# Exploring a nanobody interface with adenosylmethionine decarboxylase

The target is bacterial adenosylmethionine decarboxylase, an enzyme of polyamine synthesis. The site spans a helix, a neighbouring strand and the loop joining them.

Target sequence: MGASIQPRTSSAPAAVKAKGFHVILDIAGVPAQVCEDDKGILDLLVRAATEAGTNVINSCRYHFGHNSPPGCTCFVMLDESHISAHSYADLGLLAIDVFTCGDTAESKADVITEIICKWLPDVDIRVSRLPRFVLPPGGA

Starting nanobody: QVQLVESGGGLVQAGGSLRLSCAASGSISEIYAMGWYRQAPGKQRELVAAIYITGSTRYADSVKGRFTLSRDNAKNTVYLQMNSLKPEDTAVYYCNVVGNRRYWGQGTQVTVSS

In silico complex, binder last:
């Protein structure tokens, strides 16, 4: 601090945004046939991504074999983002995570979350919102 | 902690109308969906109407054209206008909100007499 510098205000503008944004969905009470439907889950995630305005690059699904608990896992690769799902058919559980990036990350994740809520209107759902890499300007 | 306060139920003759209200209060996070479910005796609870974070709506086929859901975002309140009521609409109506989790109201009785 020299002879002339004025302190800045401590508040950062809302434009100091997270680099990415995660929404984590813990879903319970899911029928076993839905949990095992790797194609149906993947199709839903691809549609959700498209409606949210994200660009789907690739996707894959895998129905678990005999050496694993019953269920499936799905992954949607998005331009700069991704969505994943993992189900536990014997417990009626479906874990979904949505990672989005860029200036509209939060709104895109919220649209995807809405579509999942519409798809499964009768299940129990917990939603966790996690901003990623939140960095204030100018450091400490 | 979210609290849901429901009102507007009661007894009405077939062809009549009722308006249900549900106000959500407490530690309100992002609200992904608000709406109404109903449960008749001996039946499973079913979705009646929902409004989502984007403003889009969904209605059960049995109520389309007769029921209208609306939301006052400033008050975190959802309204269900129920017109042309039928005896089949008799049920306990539950407010439902999806925020950080799914929350349920205590329910309000709607009885439609023939």
């Amino acid at each position: 601090m020299g002879a002339s510098i004025q302190p800045r205000t401590s508040s950062a503008p809302a434009a100091v945004k997270a680099k990415g944004f995660h929404v984590i969905l813990d879903i319970a009470g899911v029928p076993a046939q839905v949990c095992e439907d790797d194609k149906g889950i993947l199709d839903l995630l691809v549609r959700a991504a498209t409606e949210a305005g994200t660009n789907v690059i690739n996707s894959c699904r895998y129905h678990f074999g005999h050496n694993s608990p019953p269920g499936c896992t799905c992954f949607v690769m998005l331009d700069e983002s991704h969505i994943s799902a993992h189900s536990y058919a014997d417990l009626g559980l479906l874990a979904i995570d949505v990672f989005t990036c860029g200036d509209t990350a939060e709104s895109k994740a919220d649209v995807i979350t809405e579509i999942i809520c519409k798809w499964l209107p009768d299940v129990d759902i917990r939603v966790s919102r996690l901003p990623r890499f939140v960095l204030p300007p100018g450091g400490a | 902690q979210v609290q849901l306060v429901e009102s507007g139920g009661g007894l009405v003759q077939a062809g009549g109308s009722l308006r249900l209200s549900c106000a959500a209060s407490g530690s309100i996070s992002e609200i992904y969906a608000m709406g109404w479910y109903r449960q008749a005796p001996g039946k499973q609870r079913e979705l009646v109407a929902a409004i989502y974070i984007t403003g889009s709506t969904r209605y059960a086929d049995s109520v389309k054209g007769r029921f209208t859901l609306s939301r006052d975002n400033a008050k975190n309140t959802v309204y269900l206008q129920m017109n042309s009521l039928k005896p089949e609409d008799t049920a306990v109506y539950y407010c439902n909100v999806v925020g950080n989790r799914r929350y349920w109201g205590q329910g309000t009785q709607v009885t439609v007499s023939s």

Numbering is sequential along each chain and follows no antibody scheme. The target helix presents D110, T113, E114, C117 and K118, mainly to the binder's CDR1 and CDR2. The target's loop and strand, from P121 to V127, meet CDR3.

All structures and binding effects here are computed, and none is measured. Each variant is built on, and compared with, the best design so far, called the template.

## 1. R101W and R102G

Problem: What happens when CDR3 gives up two arginines through R101W and R102G?

Solution: Predicted affinity falls sharply. In the template, R101 rests against target R126 despite their like charges, while R102 hydrogen-bonds to the target backbone at P121, V123 and I125. The variant has no reliable pose. Glycine may loosen this segment, but either replacement could be responsible.

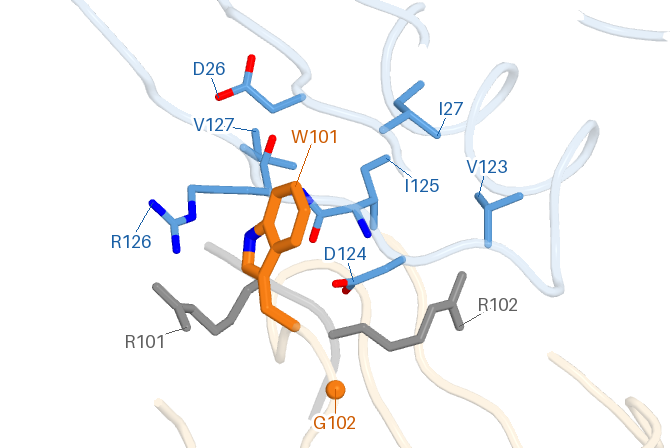
R101W and R102G are overlaid on the template pose, with old side chains gray, new ones orange and target D26, I27 and V123 to V127 blue. The close-ups each come from a single predicted structure, whose polar contacts are dashed; the description keeps to bonds found in a majority of the models.

## 2. N100R

Problem: How does N100R fare in the same loop?

Solution: It scores far below the template. N100 pairs backbone to backbone with target V127. Arginine could in principle do likewise, yet the variant cannot be placed with confidence. Its length, or its charge near target R129, may interfere.

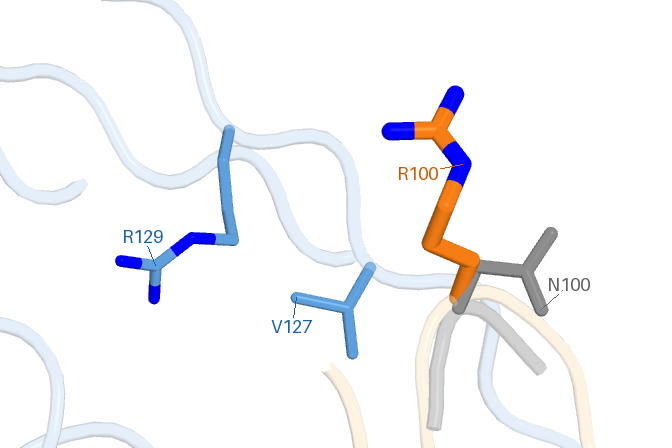
N100R is overlaid on the template pose near target V127 and R129.

## 3. I53T

Problem: What does the smaller, more polar replacement I53T do in CDR2?

Solution: It is predicted to diminish binding greatly. I53 lies against target D110 and E114, whereas threonine yields no dependable pose. Even acidic side chains have carbon stems, which isoleucine probably covers better.

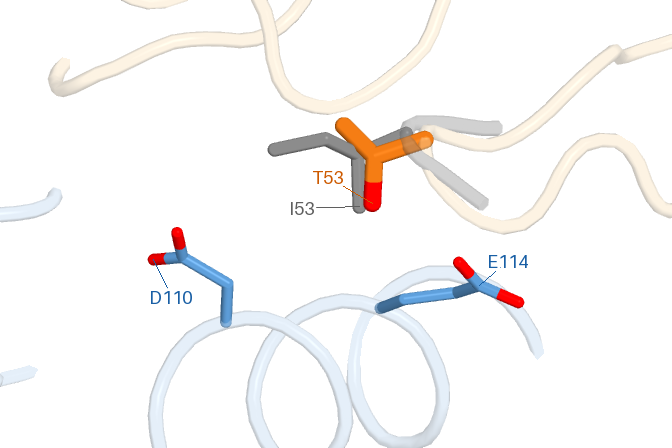
I53T is overlaid on the template pose beside target D110 and E114.

## 4. Y32N and V98M

Problem: What follows from combining Y32N in CDR1 with V98M in CDR3?

Solution: The variant is a much poorer predicted binder. Y32 hydrogen-bonds to target D110 and R129 and covers T113 and V127, while binder V98 only grazes target C117 and I125. The new pose is uncertain, and the two effects cannot be separated.

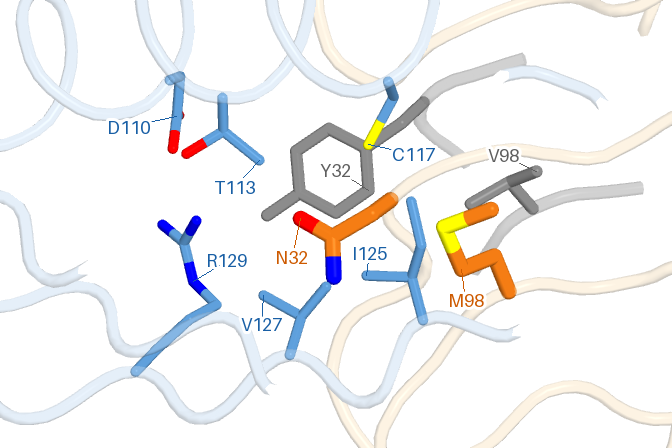
Y32N and V98M appear with target D110, T113, C117, I125, V127 and R129.

## 5. T54H and N100L

Problem: Where do T54H and N100L leave the design?

Solution: It comes out far behind in the prediction. T54 makes side-chain and backbone hydrogen bonds to target E114, and binder N100 pairs with the target strand. No trustworthy pose emerges, so either attachment may be disturbed.

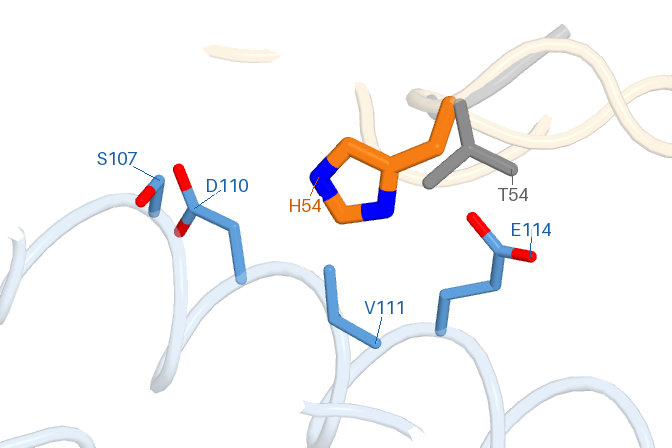
T54H is overlaid on the template pose near target D110, V111 and E114.

## 6. E30D and T54R

Problem: Suppose E30D shortens an acid while T54R adds a positive charge. What then?

Solution: Predicted affinity falls steeply, and the placement becomes uncertain. E30 lies against target R129, near the like-charged D110, and aspartate keeps that charge. Arginine might attract target E114, but probably cannot reproduce the close fit of binder T54. Neither replacement is tested alone.

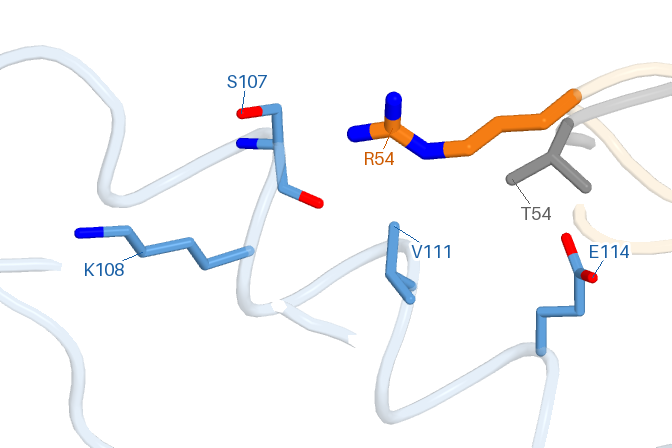
T54R is overlaid on the template pose near target K108, V111 and E114.

## 7. Y32K and R102G

Problem: How does the interface respond to Y32K with R102G?

Solution: This variant scores far below the template and has no convincing pose. It removes both the ring spanning the target's helix and strand and the arginine reaching its loop. Either change could matter.

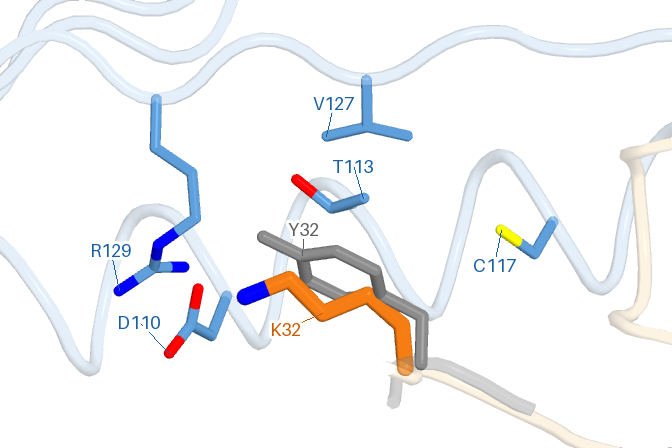
Y32K is overlaid on the template pose among target D110, T113, V127 and R129.

## 8. R58N and V98I

Problem: What comes of R58N in CDR2 together with V98I in CDR3?

Solution: Predicted affinity rises greatly, and this variant becomes the template. N58 gives up arginine's hydrogen bond to the backbone of target K118, while I98 settles against target C117, which valine only brushed. Better hydrophobic filling is a plausible reason, although R58N may also contribute.

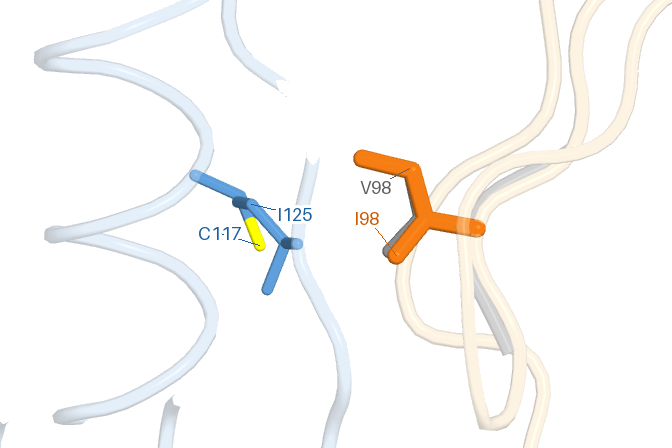
V98I appears beside target C117 and I125.

## 9. R102L

Problem: What is the effect of a hydrophobic replacement, R102L?

Solution: The result is a far poorer predicted binder with no reliable pose. Leucine could keep the backbone pairing with target I125, but its side chain cannot donate hydrogen bonds. This suggests that arginine's bonds to the target backbone at P121 and V123 matter.

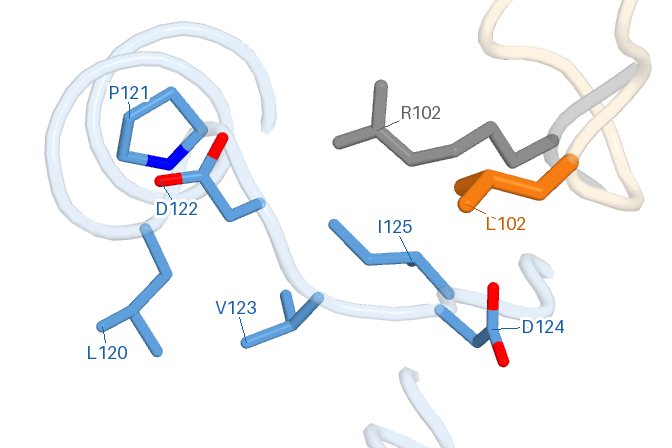
R102L is overlaid on the template pose along target L120 to I125.

## 10. Y52W and R101K

Problem: Y52W keeps a ring and R101K keeps a charge. How does the pair fare?

Solution: It comes out far behind in the prediction. W52 retains tyrosine's contacts with target E114 and K118 and adds C117, while binder K101 still meets target R126. Nearby, binder T54 loses its backbone bond to target E114, and binder S56 its bond to K118. The larger ring may displace CDR2, though its effect is not isolated.

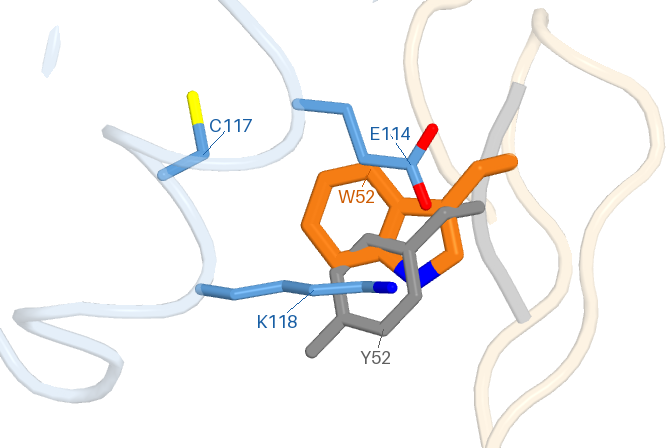
Y52W appears with target E114, C117 and K118.

## 11. Y52E and T54R

Problem: What happens when Y52E and T54R bring charges to the target helix?

Solution: The pair is predicted to diminish binding strongly. E52 forms a salt bridge with target K118 but also sits near the like-charged E114. R54 trades threonine's bonds to target E114 for contact with V111, and binder S56 loses both hydrogen bonds. One salt bridge apparently cannot repay these losses.

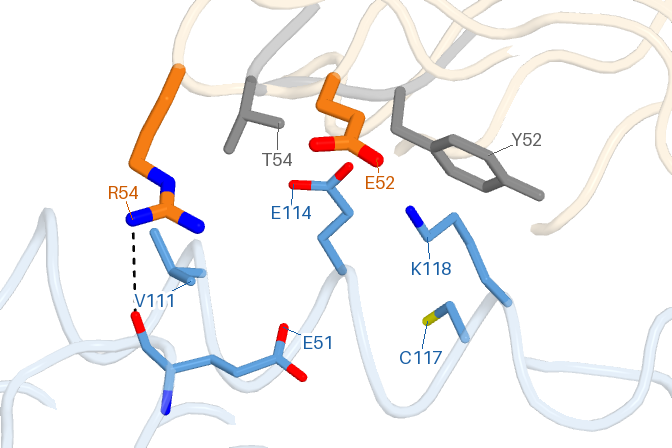
Y52E and T54R appear with target V111, E114, C117 and K118.

## 12. E30Y

Problem: What does exchanging an acid for a ring, E30Y, do in CDR1?

Solution: It is predicted to boost binding and joins the template. Y30 keeps the contact with target R129 and removes a negative charge near target E106 and D110. Relief of repulsion is the likely benefit, even though binder S56 loses its bond to target K118.

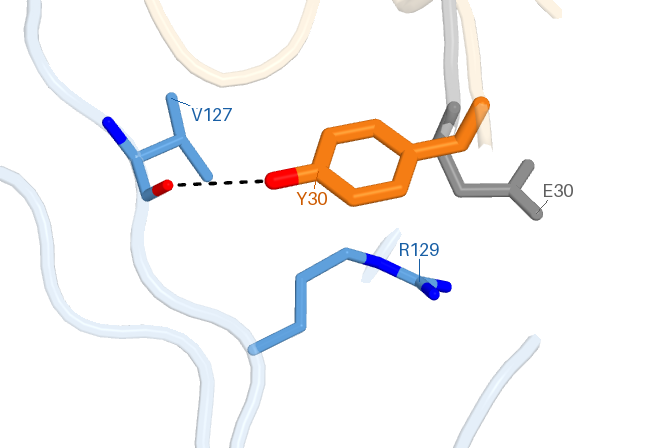
E30Y appears beside target V127 and R129.

## 13. Y32V and S56F

Problem: Y32V removes a ring and S56F adds one. What is the balance?

Solution: Predicted affinity falls a long way. V32 touches target T113 and C117 but lacks tyrosine's hydrogen bonds. F56 leans on target K118 in place of serine's bond to E114. This pair alone cannot show which change costs more.

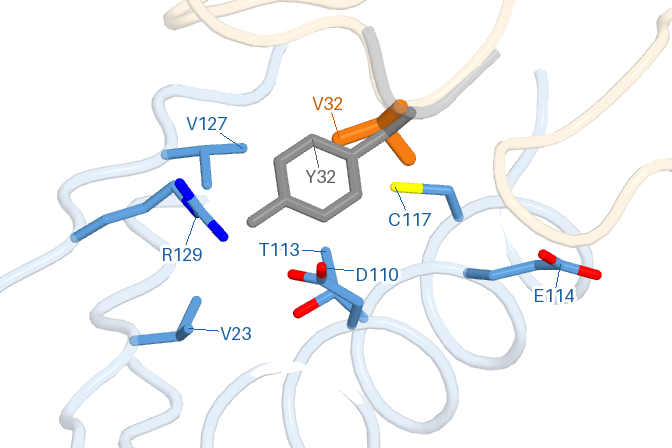
Y32V appears among target D110, T113, C117, V127 and R129.

## 14. S56Y

Problem: How does S56Y fare on its own?

Solution: It scores far below the template. Like phenylalanine, tyrosine rests on target K118 and loses the bond to E114. The position seems to need a hydroxyl held close to the backbone.

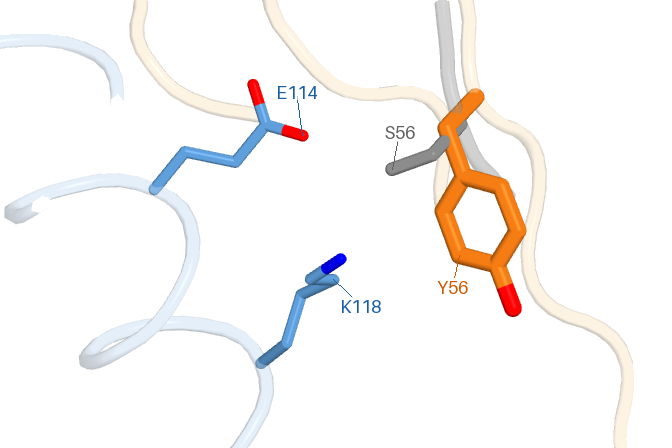
S56Y appears with target E114 and K118.

## 15. Y30R and Y52H

Problem: What results when Y30R and Y52H replace two tyrosines?

Solution: The variant is a much poorer predicted binder, and its pose is unresolved. Y30 lies against target R129, and binder Y52 against target E114 and K118. Arginine might repel R129, or histidine might cover the helix less well.

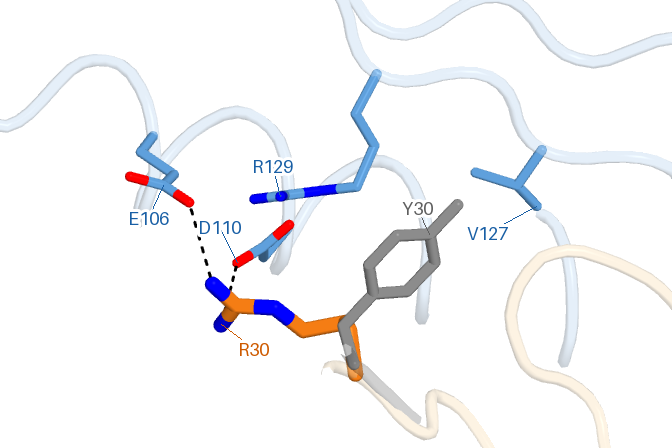
Y30R is overlaid on the template pose near target E106, D110, V127 and R129.

## 16. T57I and G99Y

Problem: What do T57I in CDR2 and G99Y in CDR3 do together?

Solution: The variant comes out ahead in the prediction and becomes the template. Position 57 loses its backbone bond to target K118, while binder S56 regains a bond to that lysine. Y99, like glycine, only skims target V127. These contacts do not clearly explain the gain.

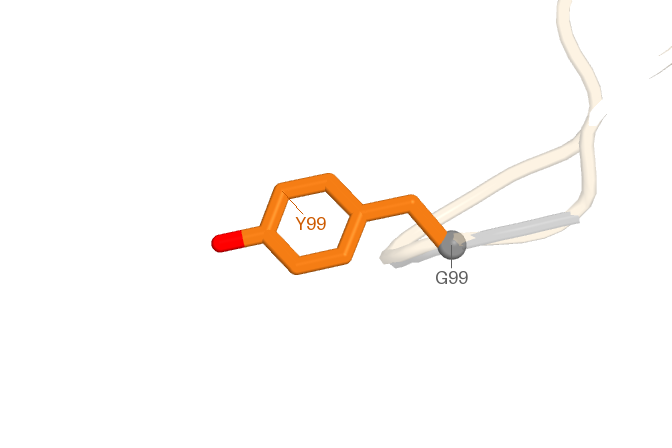
G99Y is shown, with no target residue close enough to be drawn.

## 17. Y32I

Problem: What happens when position 32 changes alone, through Y32I?

Solution: Predicted affinity is essentially unchanged, and the template keeps tyrosine. I32 touches only target T113, giving up the bonds to D110 and R129. Binder I53 and I98 also lose contacts, while N58 gains one with target K118. The contacts do not account for the tie, which suggests that tyrosine's hydrogen bonds are dispensable here.

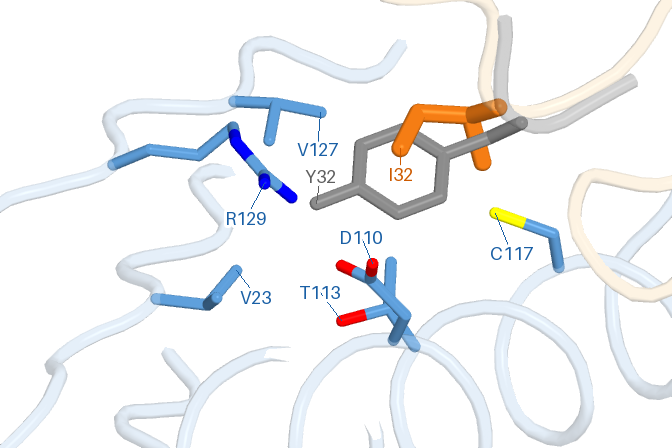
Y32I appears among target D110, T113, C117, V127 and R129.

## 18. Y52I

Problem: How does the same exchange fare in CDR2, as Y52I?

Solution: Predicted affinity falls sharply. Y52 lies across target E114 and K118, whereas isoleucine leaves no dependable pose. A shorter, branched side chain probably cannot span that surface.

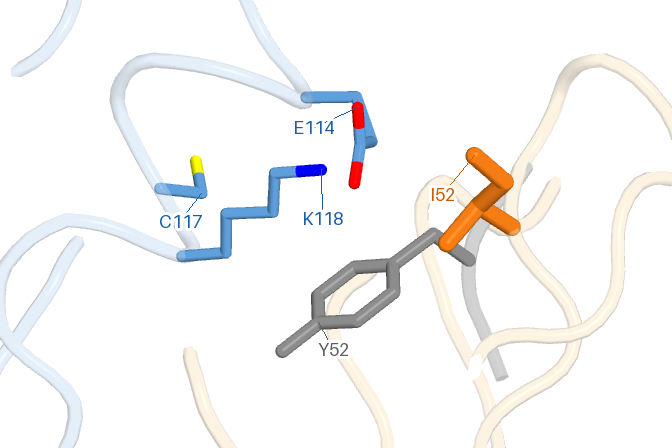
Y52I is overlaid on the template pose near target E114, C117 and K118.

## What this target wants from a binder

The best design is variant 16, carrying E30Y, T57I, R58N, V98I and G99Y. It is a far better predicted binder than the starting nanobody, with a confidently modelled interface.

Final sequence: QVQLVESGGGLVQAGGSLRLSCAASGSISYIYAMGWYRQAPGKQRELVAAIYITGSINYADSVKGRFTLSRDNAKNTVYLQMNSLKPEDTAVYYCNVIYNRRYWGQGTQVTVSS

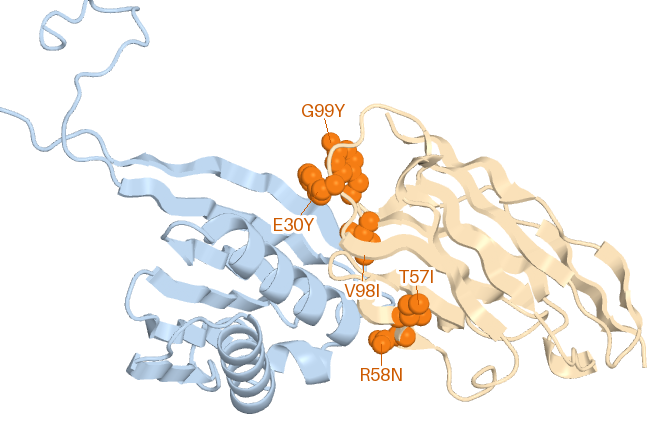
The whole final complex shows the target in pale blue, the binder in pale orange and side chains that differ from the start as orange spheres.

Along the target helix, the predictions favor binder Y52 and I53 for packing, with the small hydroxyl residues T54 and S56 bonding to target E114. Along the target's strand and loop, they favor keeping binder N100 and R102, which hydrogen-bond to its backbone.

They also favor a neutral ring at binder position 30 and accept tyrosine or isoleucine at 32. Binder I98 appears to suit the hydrophobic patch at target C117 and I125, although its benefit is seen only with R58N, just as T57I and G99Y are supported only as a pair.

The predictions argue against an acid at binder position 30, bulky side chains at 54 or 56, and the replacements tried at 52, 53, 100 and 102. An added contact or salt bridge is unlikely to help if it disturbs the hydrogen bonds around target E114.